# Designing a minibinder against a Bacillota amidophosphoribosyltransferase

A tryptophan sits on one of the target's helices, a turn away from a glycine, so the largest side chain lies beside a spot with none. This patch belongs to an amidophosphoribosyltransferase from Bacillota, and the binder facing it is a helical protein of 64 residues. All structures and binding changes described here are computational predictions, not observations.

Target sequence: MKRVISWLLDLLYPPKCVICRRLLAAGETEICADCLEALPNFEGPAPQVDGCDVLCVTLFYEGAVRESFLRFKFSGRDFYADTYGKWMAGTICDKLGTGFDGICWVPVSKKRRRVRGYDQSELLARVIAKKLSLPLVPALQKHAERGPQSHIKDAAQRRSNASGAFSVLPGADVSGKTLLLIDDIVTTGATLSECCRVLKGAGAARVACAAFASPRNENER

Starting binder: MPEQMDRLFEAWMARHGRDASPADRRKLRQSFAIYFVSHVDESDNFLEGLDAMMDEVLERLRRR

The two are predicted to dock like this:
């Protein structure tokens, strides 16, 4: 069923490619044909994440994908989650299946959520849950940040700083469950490892992970 | 959902994708999974749209 409101919005705000932002041609939805063909689909072994039973990644975090994601994260393009979440849901269905008891996400701190108005991983998880018909299980909270972690580039320091940053939400229903944990960008895997450890410590039976993107580490030229 | 997706993908591959390389098969599978998940519950013409999308992807792969 077509929406009259959608037609009206297209007159005022013509649809643009989520990746390169050029106007979409007839027959294109969400992404132009050139960007779709050029998407750096993730291939090869995912980063190893202690405590994680399996990790799938949708894209390499590079080039136009990185620029698009920065707009999603910092420039108010929260509706990109509809497109990114669909891509992730396809990867999850293909690589992991849908046999999960629930879906949760790596949270931002309460302070950052209030300032920004949304949580990227939560937005992705909500789209994935809808597409895969999985129940949402809000499970984790992030404690206040321990100083300016955004300036730490050493992988070893990032792993150390992630320790103790997360806990299970009071009343979270994780015991005995096979959970799907959503994150946006995976680099060293330290954040996912901490979240998996916390979930399993609270009784989760298995934790699979899915991330939108990961940097290309070996310069696969 | 994954079982239905697998059956439809393999049926499409048997009819149209017999000559696809392993690399092309992976790309076809990725495109198939995204379309399937996006549209299986939302379109009266799901199978026709799926076939049309997959034909287009296969044609683009053959031009490379």

At the start, the binder's second helix lies across the target's Trp87 and Gly90, and its N-terminus rests against the target's Cys93. Each variant is made from the running best and compared with it, beginning with this starting design.

## The second helix

What does V37T + S38Q do, placing two polar replacements side by side in the second helix?

Result: The predicted effect is negative, and the model cannot place the variant with confidence. The binder's Val37 had nestled against the target's Ala89, Gly90, Cys93, Lys131 and Leu132, while Ser38 made a backbone hydrogen bond with Lys131. Threonine brings a hydroxyl into a largely nonpolar patch, and glutamine needs more room than serine. Either could be responsible.

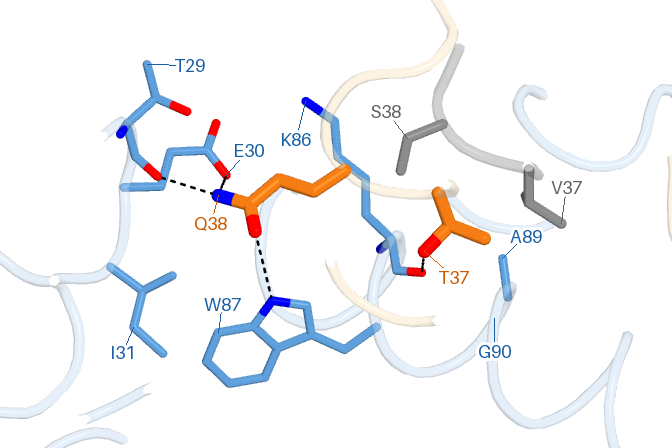
V37T + S38Q near the target's Lys86, Trp87, Ala89 and Gly90, with old side chains gray, new ones orange and target residues blue. Dashes in these pictures mark polar contacts in a single prediction; the text goes by what most predictions agree on, which may be fewer bonds.

How does R29V + A33S + R60E fare, changing two sites in the second helix and one in the third?

Result: Predicted affinity falls, with no reliable pose. Valine cannot make the salt bridge that the binder's Arg29 formed with the target's Asp94, and serine adds polarity where the binder's Ala33 met the target's Gly90. Arg60 only grazed the target's Ala33, but reversing its charge near acidic target residues may also hurt.

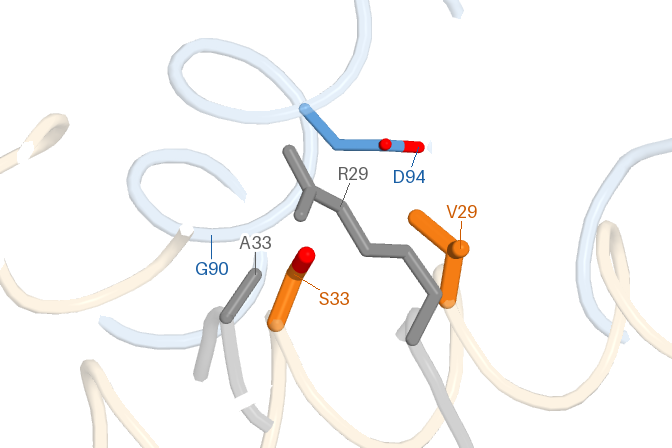
A33S and R29V beside the target's Gly90 and Asp94.

What happens when Q30S shortens a polar side chain in the second helix?

Result: Predicted affinity rises, and the variant becomes the running best. The binder's Gln30 had both touched and hydrogen-bonded to the target's Asn41, and serine keeps only the touch. Elsewhere, the binder's Lys27 gains a hydrogen bond to the backbone of the target's Leu39, and Ser38 reaches the target's Lys86, while a few packing contacts fade. The smaller residue may let the helix settle differently.

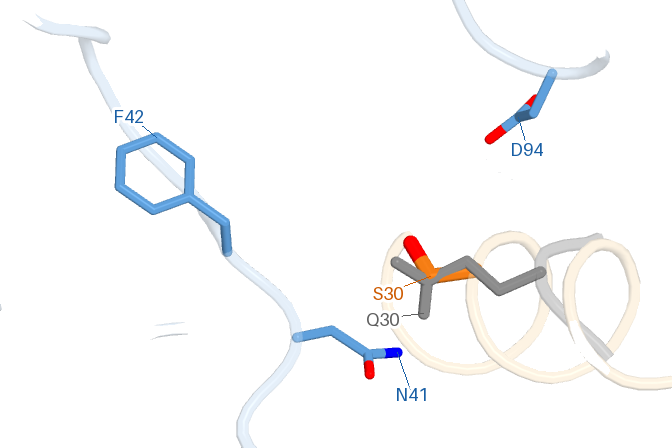
Q30S with the target's Asn41, Phe42 and Asp94.

What follows from S30E + G49D + D55N, which changes that position again along with two in the third helix?

Result: Predicted affinity increases sharply, and all three replacements are carried forward. The binder's Glu30 still lies against the target's Asn41 and adds a salt bridge to Lys95. The binder's Asp49 just brushes the target's Gly27, and Asn55 makes no lasting contact.

The binder's Ser31, Tyr35 and His39 also gain contacts with the target's Leu36, Gly27 and Thr29, respectively, although salt bridges to the target's Glu43 and Lys131 are lost. The new charge pair at Glu30 is an appealing explanation, but it cannot be separated from the other replacements.

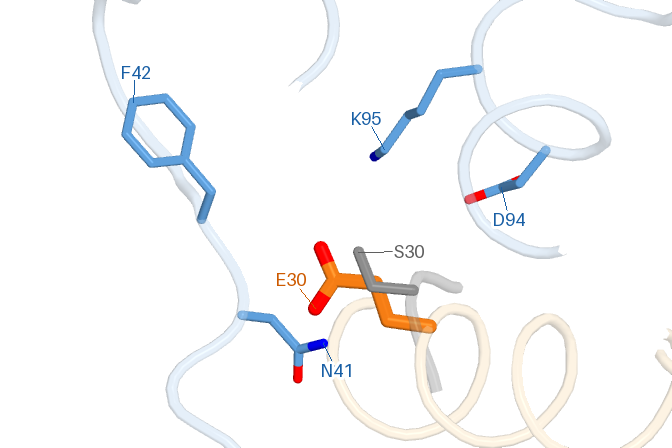
S30E among the target's Asn41, Phe42, Asp94 and Lys95.

## Where the second and third helices meet the target

How does the interface respond to the larger side chains of V37L + M53Y?

Result: The pair is predicted to be severely damaging, and no trustworthy pose emerges. The binder's Val37 had fitted against the target's Ala89, Gly90 and Cys93, and Met53 against the target's Glu28, Ala33 and Leu36. Leucine reaches farther than valine, and a tyrosine ring is less adaptable than methionine, so crowding at either site is plausible.

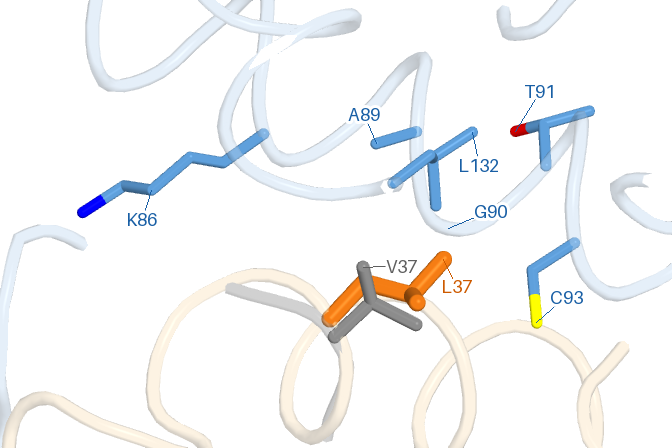
V37L, laid onto the earlier pose, near the target's Ala89, Gly90, Cys93 and Leu132.

What comes of redistributing charge along the second helix with E30Q + A33R + S38D?

Result: Predicted affinity decreases steeply, and the binder's placement becomes uncertain. Glutamine removes the charge that paired with the target's Lys95. Arginine might seem to suit the target's Asp94, but it has to fit where a small alanine lay. Aspartate likewise looks complementary to the target's Lys86 and Lys131, yet may fit less well than Ser38. Nearby opposite charges do not guarantee a predicted gain.

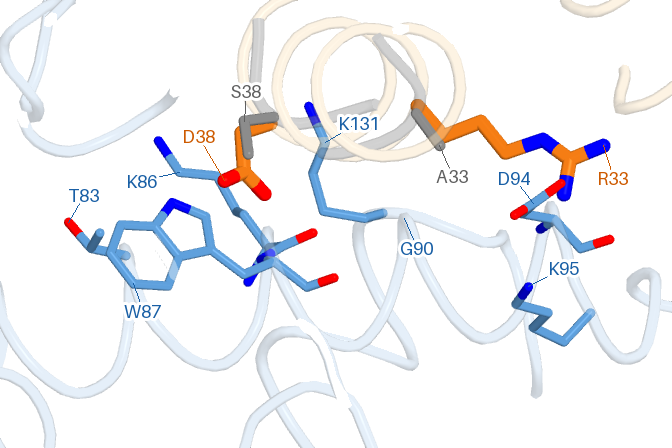
S38D and A33R, laid onto the earlier pose, near the target's Lys86, Gly90, Asp94 and Lys131.

What is the effect of D49S + V57W, both in the third helix?

Result: It is computed to be highly unfavorable, without a dependable pose. The binder's Asp49 had only skimmed the target's Gly27, whereas Val57 sat against the target's Leu36 and Glu37. Tryptophan is probably too bulky for that space, though losing the aspartate may contribute.

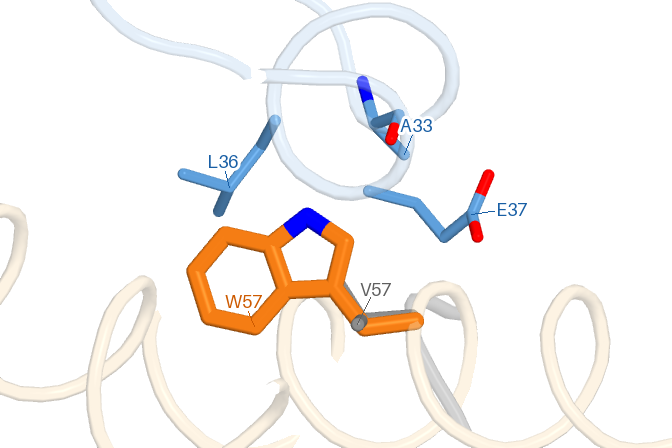
V57W, laid onto the earlier pose, beside the target's Ala33, Leu36 and Glu37.

## The N-terminus and the central contacts

What does M1F + E56M do, altering the first residue and the third helix?

Result: Predicted affinity decreases. The binder's Phe1 lies against the target's Leu132, whereas Met1 touched Cys93, and neighboring Pro2 loses contact with the target's Thr98. Met56 meets the target's Ala33 just as glutamate did. The ring may shift the N-terminus, but its share of the loss is unknown.

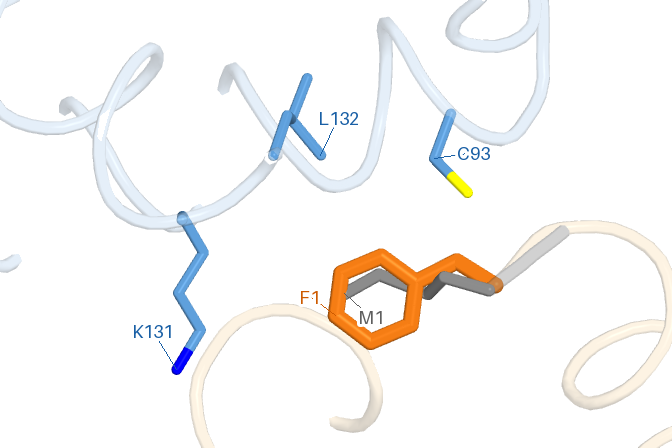
M1F near the target's Cys93, Lys131 and Leu132.

How does E30Q + M53L + L61K compare with the running best?

Result: The predicted effect is strongly negative, and the model finds no convincing pose. The binder again loses the charge facing the target's Lys95. Leucine changes the shape presented to the target's Glu28, Ala33 and Leu36, and lysine replaces a leucine that rested on the target's Glu37. Any attraction between that lysine and Glu37 fails to rescue the combination.

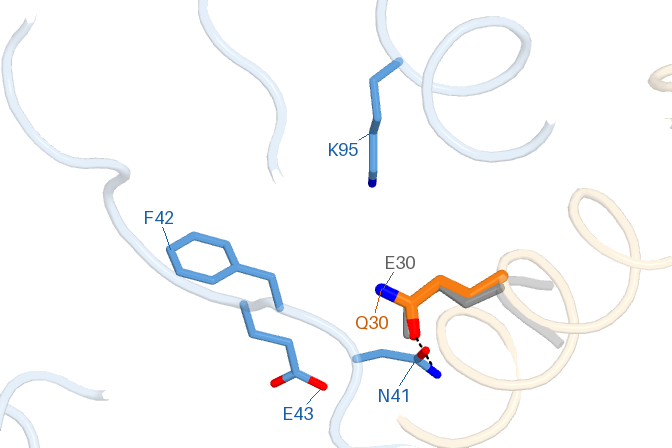
E30Q with the target's Asn41, Phe42, Glu43 and Lys95.

What happens with two branched hydrophobic replacements, P2I + A33V?

Result: The pair is computed to be unfavorable. The binder's Val33 touches the target's Gly90 as well as Asp94, which alanine already reached. However, Ile2 only grazes the target's Cys93 and Gly97, where proline sat against Cys93 and Thr98, and the binder's Met1 and Met5 both lose Cys93. A loosened N-terminus may outweigh the extra contact, or valine may itself fit poorly.

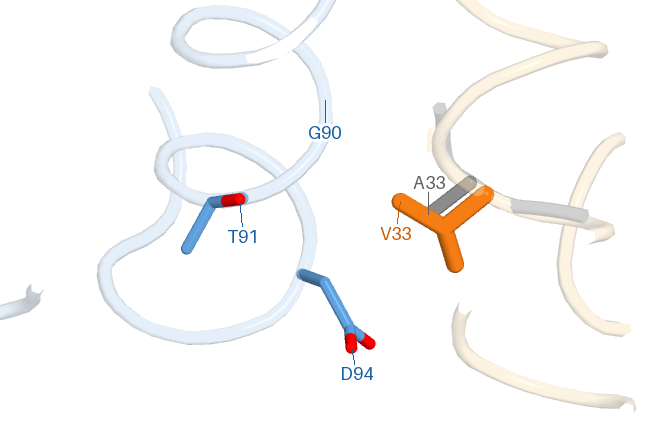
A33V beside the target's Gly90, Thr91 and Asp94.

What if I34L + Y35F + S38F makes the second helix more hydrophobic?

Result: Predicted affinity falls a long way, and the pose is left in doubt. The binder's Ile34 had packed against the target's Trp87, and leucine branches differently. Phe35 lacks the hydroxyl with which tyrosine can hydrogen-bond to the target's backbone at Gly27 and Thr29. Phe38 puts a ring where a small serine lay by the target's Lys86 and Lys131. Any of these could spoil the fit.

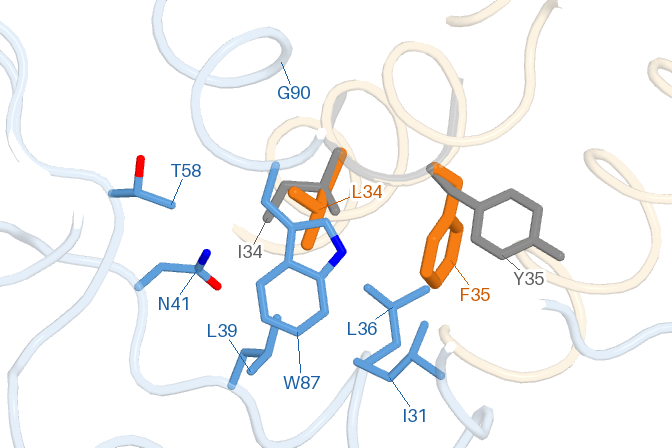
Y35F and I34L, laid onto the earlier pose, near the target's Ile31, Leu36 and Trp87.

## Behind and beside the interface

What does L47P do on its own in the third helix?

Result: It is predicted to be very damaging, with no credible pose. The binder's Leu47 had no persistent contact with the target, so the cause probably lies within the binder. Proline lacks a backbone amide hydrogen and can distort a helix, and removing leucine may also weaken internal packing.

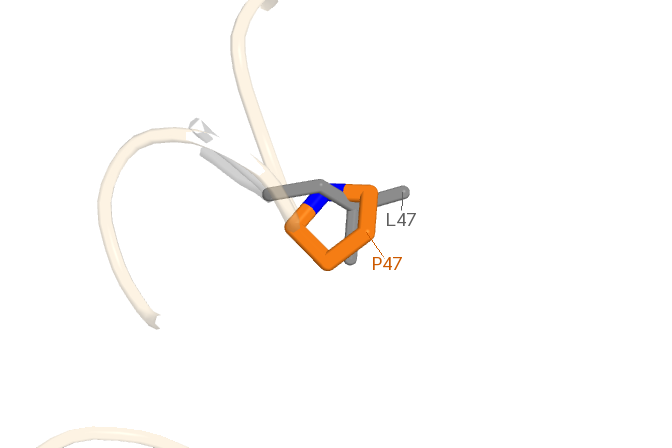
L47P, with no target residue close enough to be drawn.

How does F9W + E56A fare, enlarging a residue in the first helix and trimming one in the third?

Result: The pair is predicted to be advantageous, and both replacements join the running best. Neither phenylalanine nor tryptophan at binder position 9 stays in contact with the target, and Ala56 touches the target's Ala33 more lightly than glutamate did. These contacts do not explain the gain. Better internal packing, or less negative charge near the target's Asp34 and Glu37, is possible.

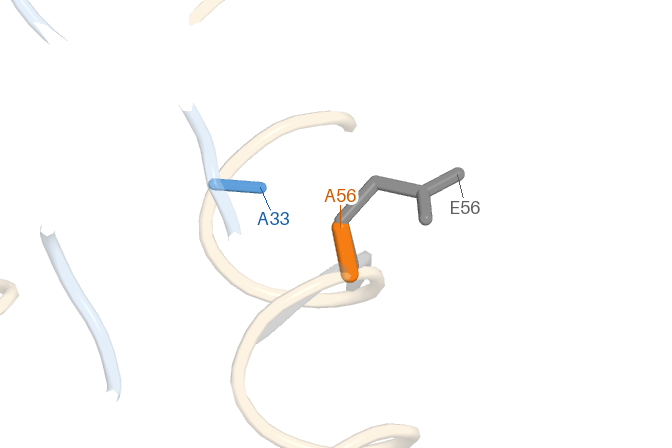
E56A next to the target's Ala33.

What is the effect of D51E, which lengthens an acidic side chain in the third helix?

Result: It is predicted to be tolerated, with essentially no change, and the running best keeps Asp51. Neither side chain engages the target steadily, and the charge is the same, which likely explains the indifference.

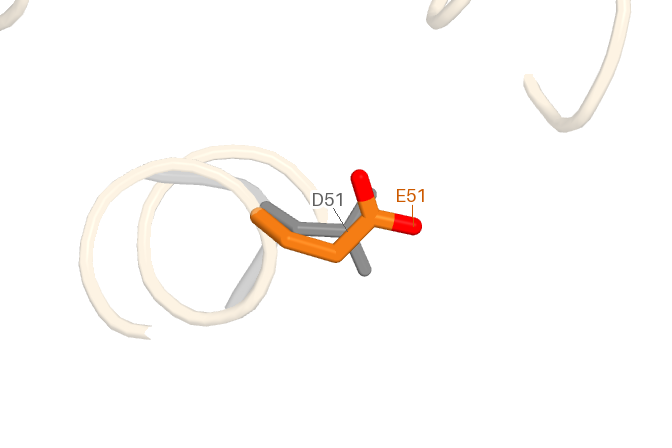
D51E, with no target residue within drawing range.

## Facing Asp94 and Leu36 of the target

What happens when R29Y puts an aromatic ring in the second helix?

Result: Predicted affinity drops sharply, and the variant has no well-defined pose. The binder's Arg29 both lay against the target's Asp94 and formed a salt bridge with it. Tyrosine offers surface and a hydroxyl but no positive charge. This single replacement, consistent with the earlier variant containing R29V, suggests that the charge pair matters.

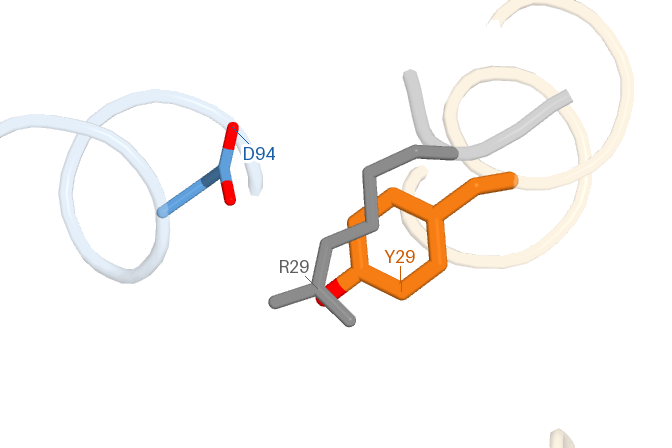
R29Y beside the target's Asp94.

How does M53L behave without accompanying replacements?

Result: The predicted effect is negative and large. The binder's Leu53 still reaches the target's Ala33 and Leu36 but loses Glu28. The binder's Lys27 also loses its hydrogen bond to the backbone of the target's Leu36, Tyr35 no longer touches that leucine, and His39 parts from the target's Glu30. Methionine's long, flexible, unbranched chain seems to support the surrounding fit, which also agrees with the earlier variants containing M53Y or M53L.

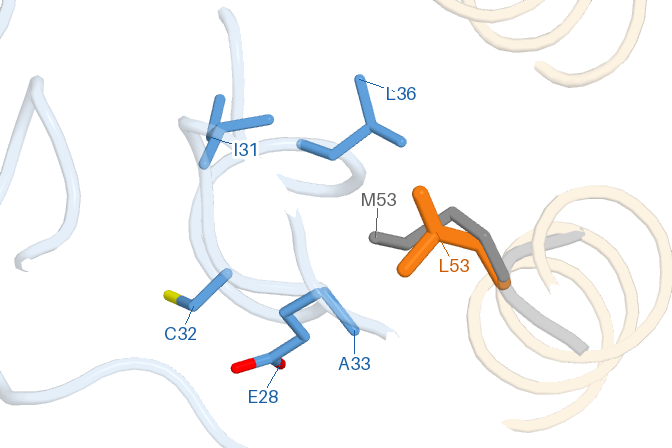
M53L among the target's Glu28, Ile31, Ala33 and Leu36.

What does Y35D do, exchanging a ring for a short acid in the second helix?

Result: It is computed to be deeply unfavorable, and the model cannot settle on a pose. The binder's Tyr35 had rested on the target's Leu36 and hydrogen-bonded to the backbone of Gly27. Aspartate is probably too short for either role, and it brings negative charge near the target's Glu28. Together with the variant containing Y35F, this hints that ring and hydroxyl both help, though the hydroxyl is never tested alone.

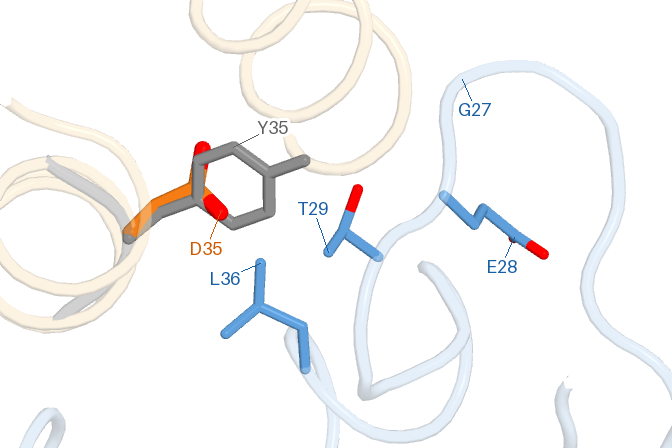
Y35D near the target's Gly27, Glu28, Thr29 and Leu36.

## What this target wants

The best design overall carries F9W + Q30E + G49D + D55N + E56A. Its predicted affinity is far above that of the start, and its interface is modelled with confidence.

Final binder: MPEQMDRLWEAWMARHGRDASPADRRKLRESFAIYFVSHVDESDNFLEDLDAMMNAVLERLRRR

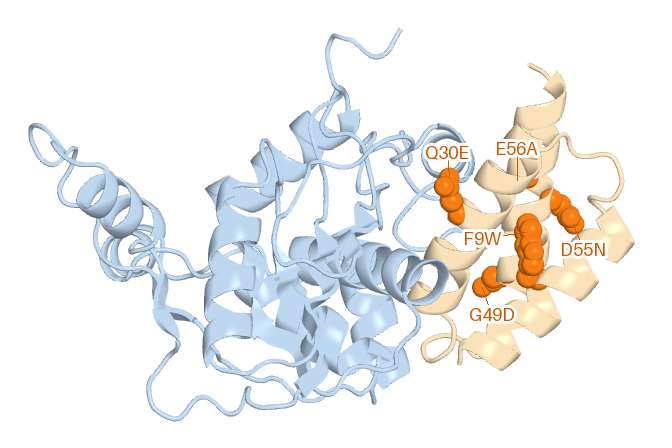
The final complex, with the target pale blue, the binder pale orange and side chains that differ from the start as orange spheres.

The predictions favor a second helix with complementary charges: the binder's Arg29 against the target's Asp94, and Glu30 against the target's Lys95 and Asn41. Along the same helix, they favor keeping small residues at 33 and 38, isoleucine at 34 against the target's Trp87, and compact, nonpolar valine at 37 over the target's Ala89, Gly90 and Cys93.

Around the target's Leu36, the model prefers the binder's Tyr35, flexible Met53 and modestly sized Val57. The binder's Arg60 and Arg64 pair with the target's Asp34 and Glu37, while Met1, Pro2 and Met5 cover the target's Cys93.

Single replacements give the firmest support to Arg29, Tyr35 and Met53, and warn against proline at binder position 47. The other preferences rest on combined replacements or modelled contacts and are less certain. Overall, the predictions argue against adding bulk at snug sites, removing paired charges, or assuming that one hydrophobic side chain can stand in for another.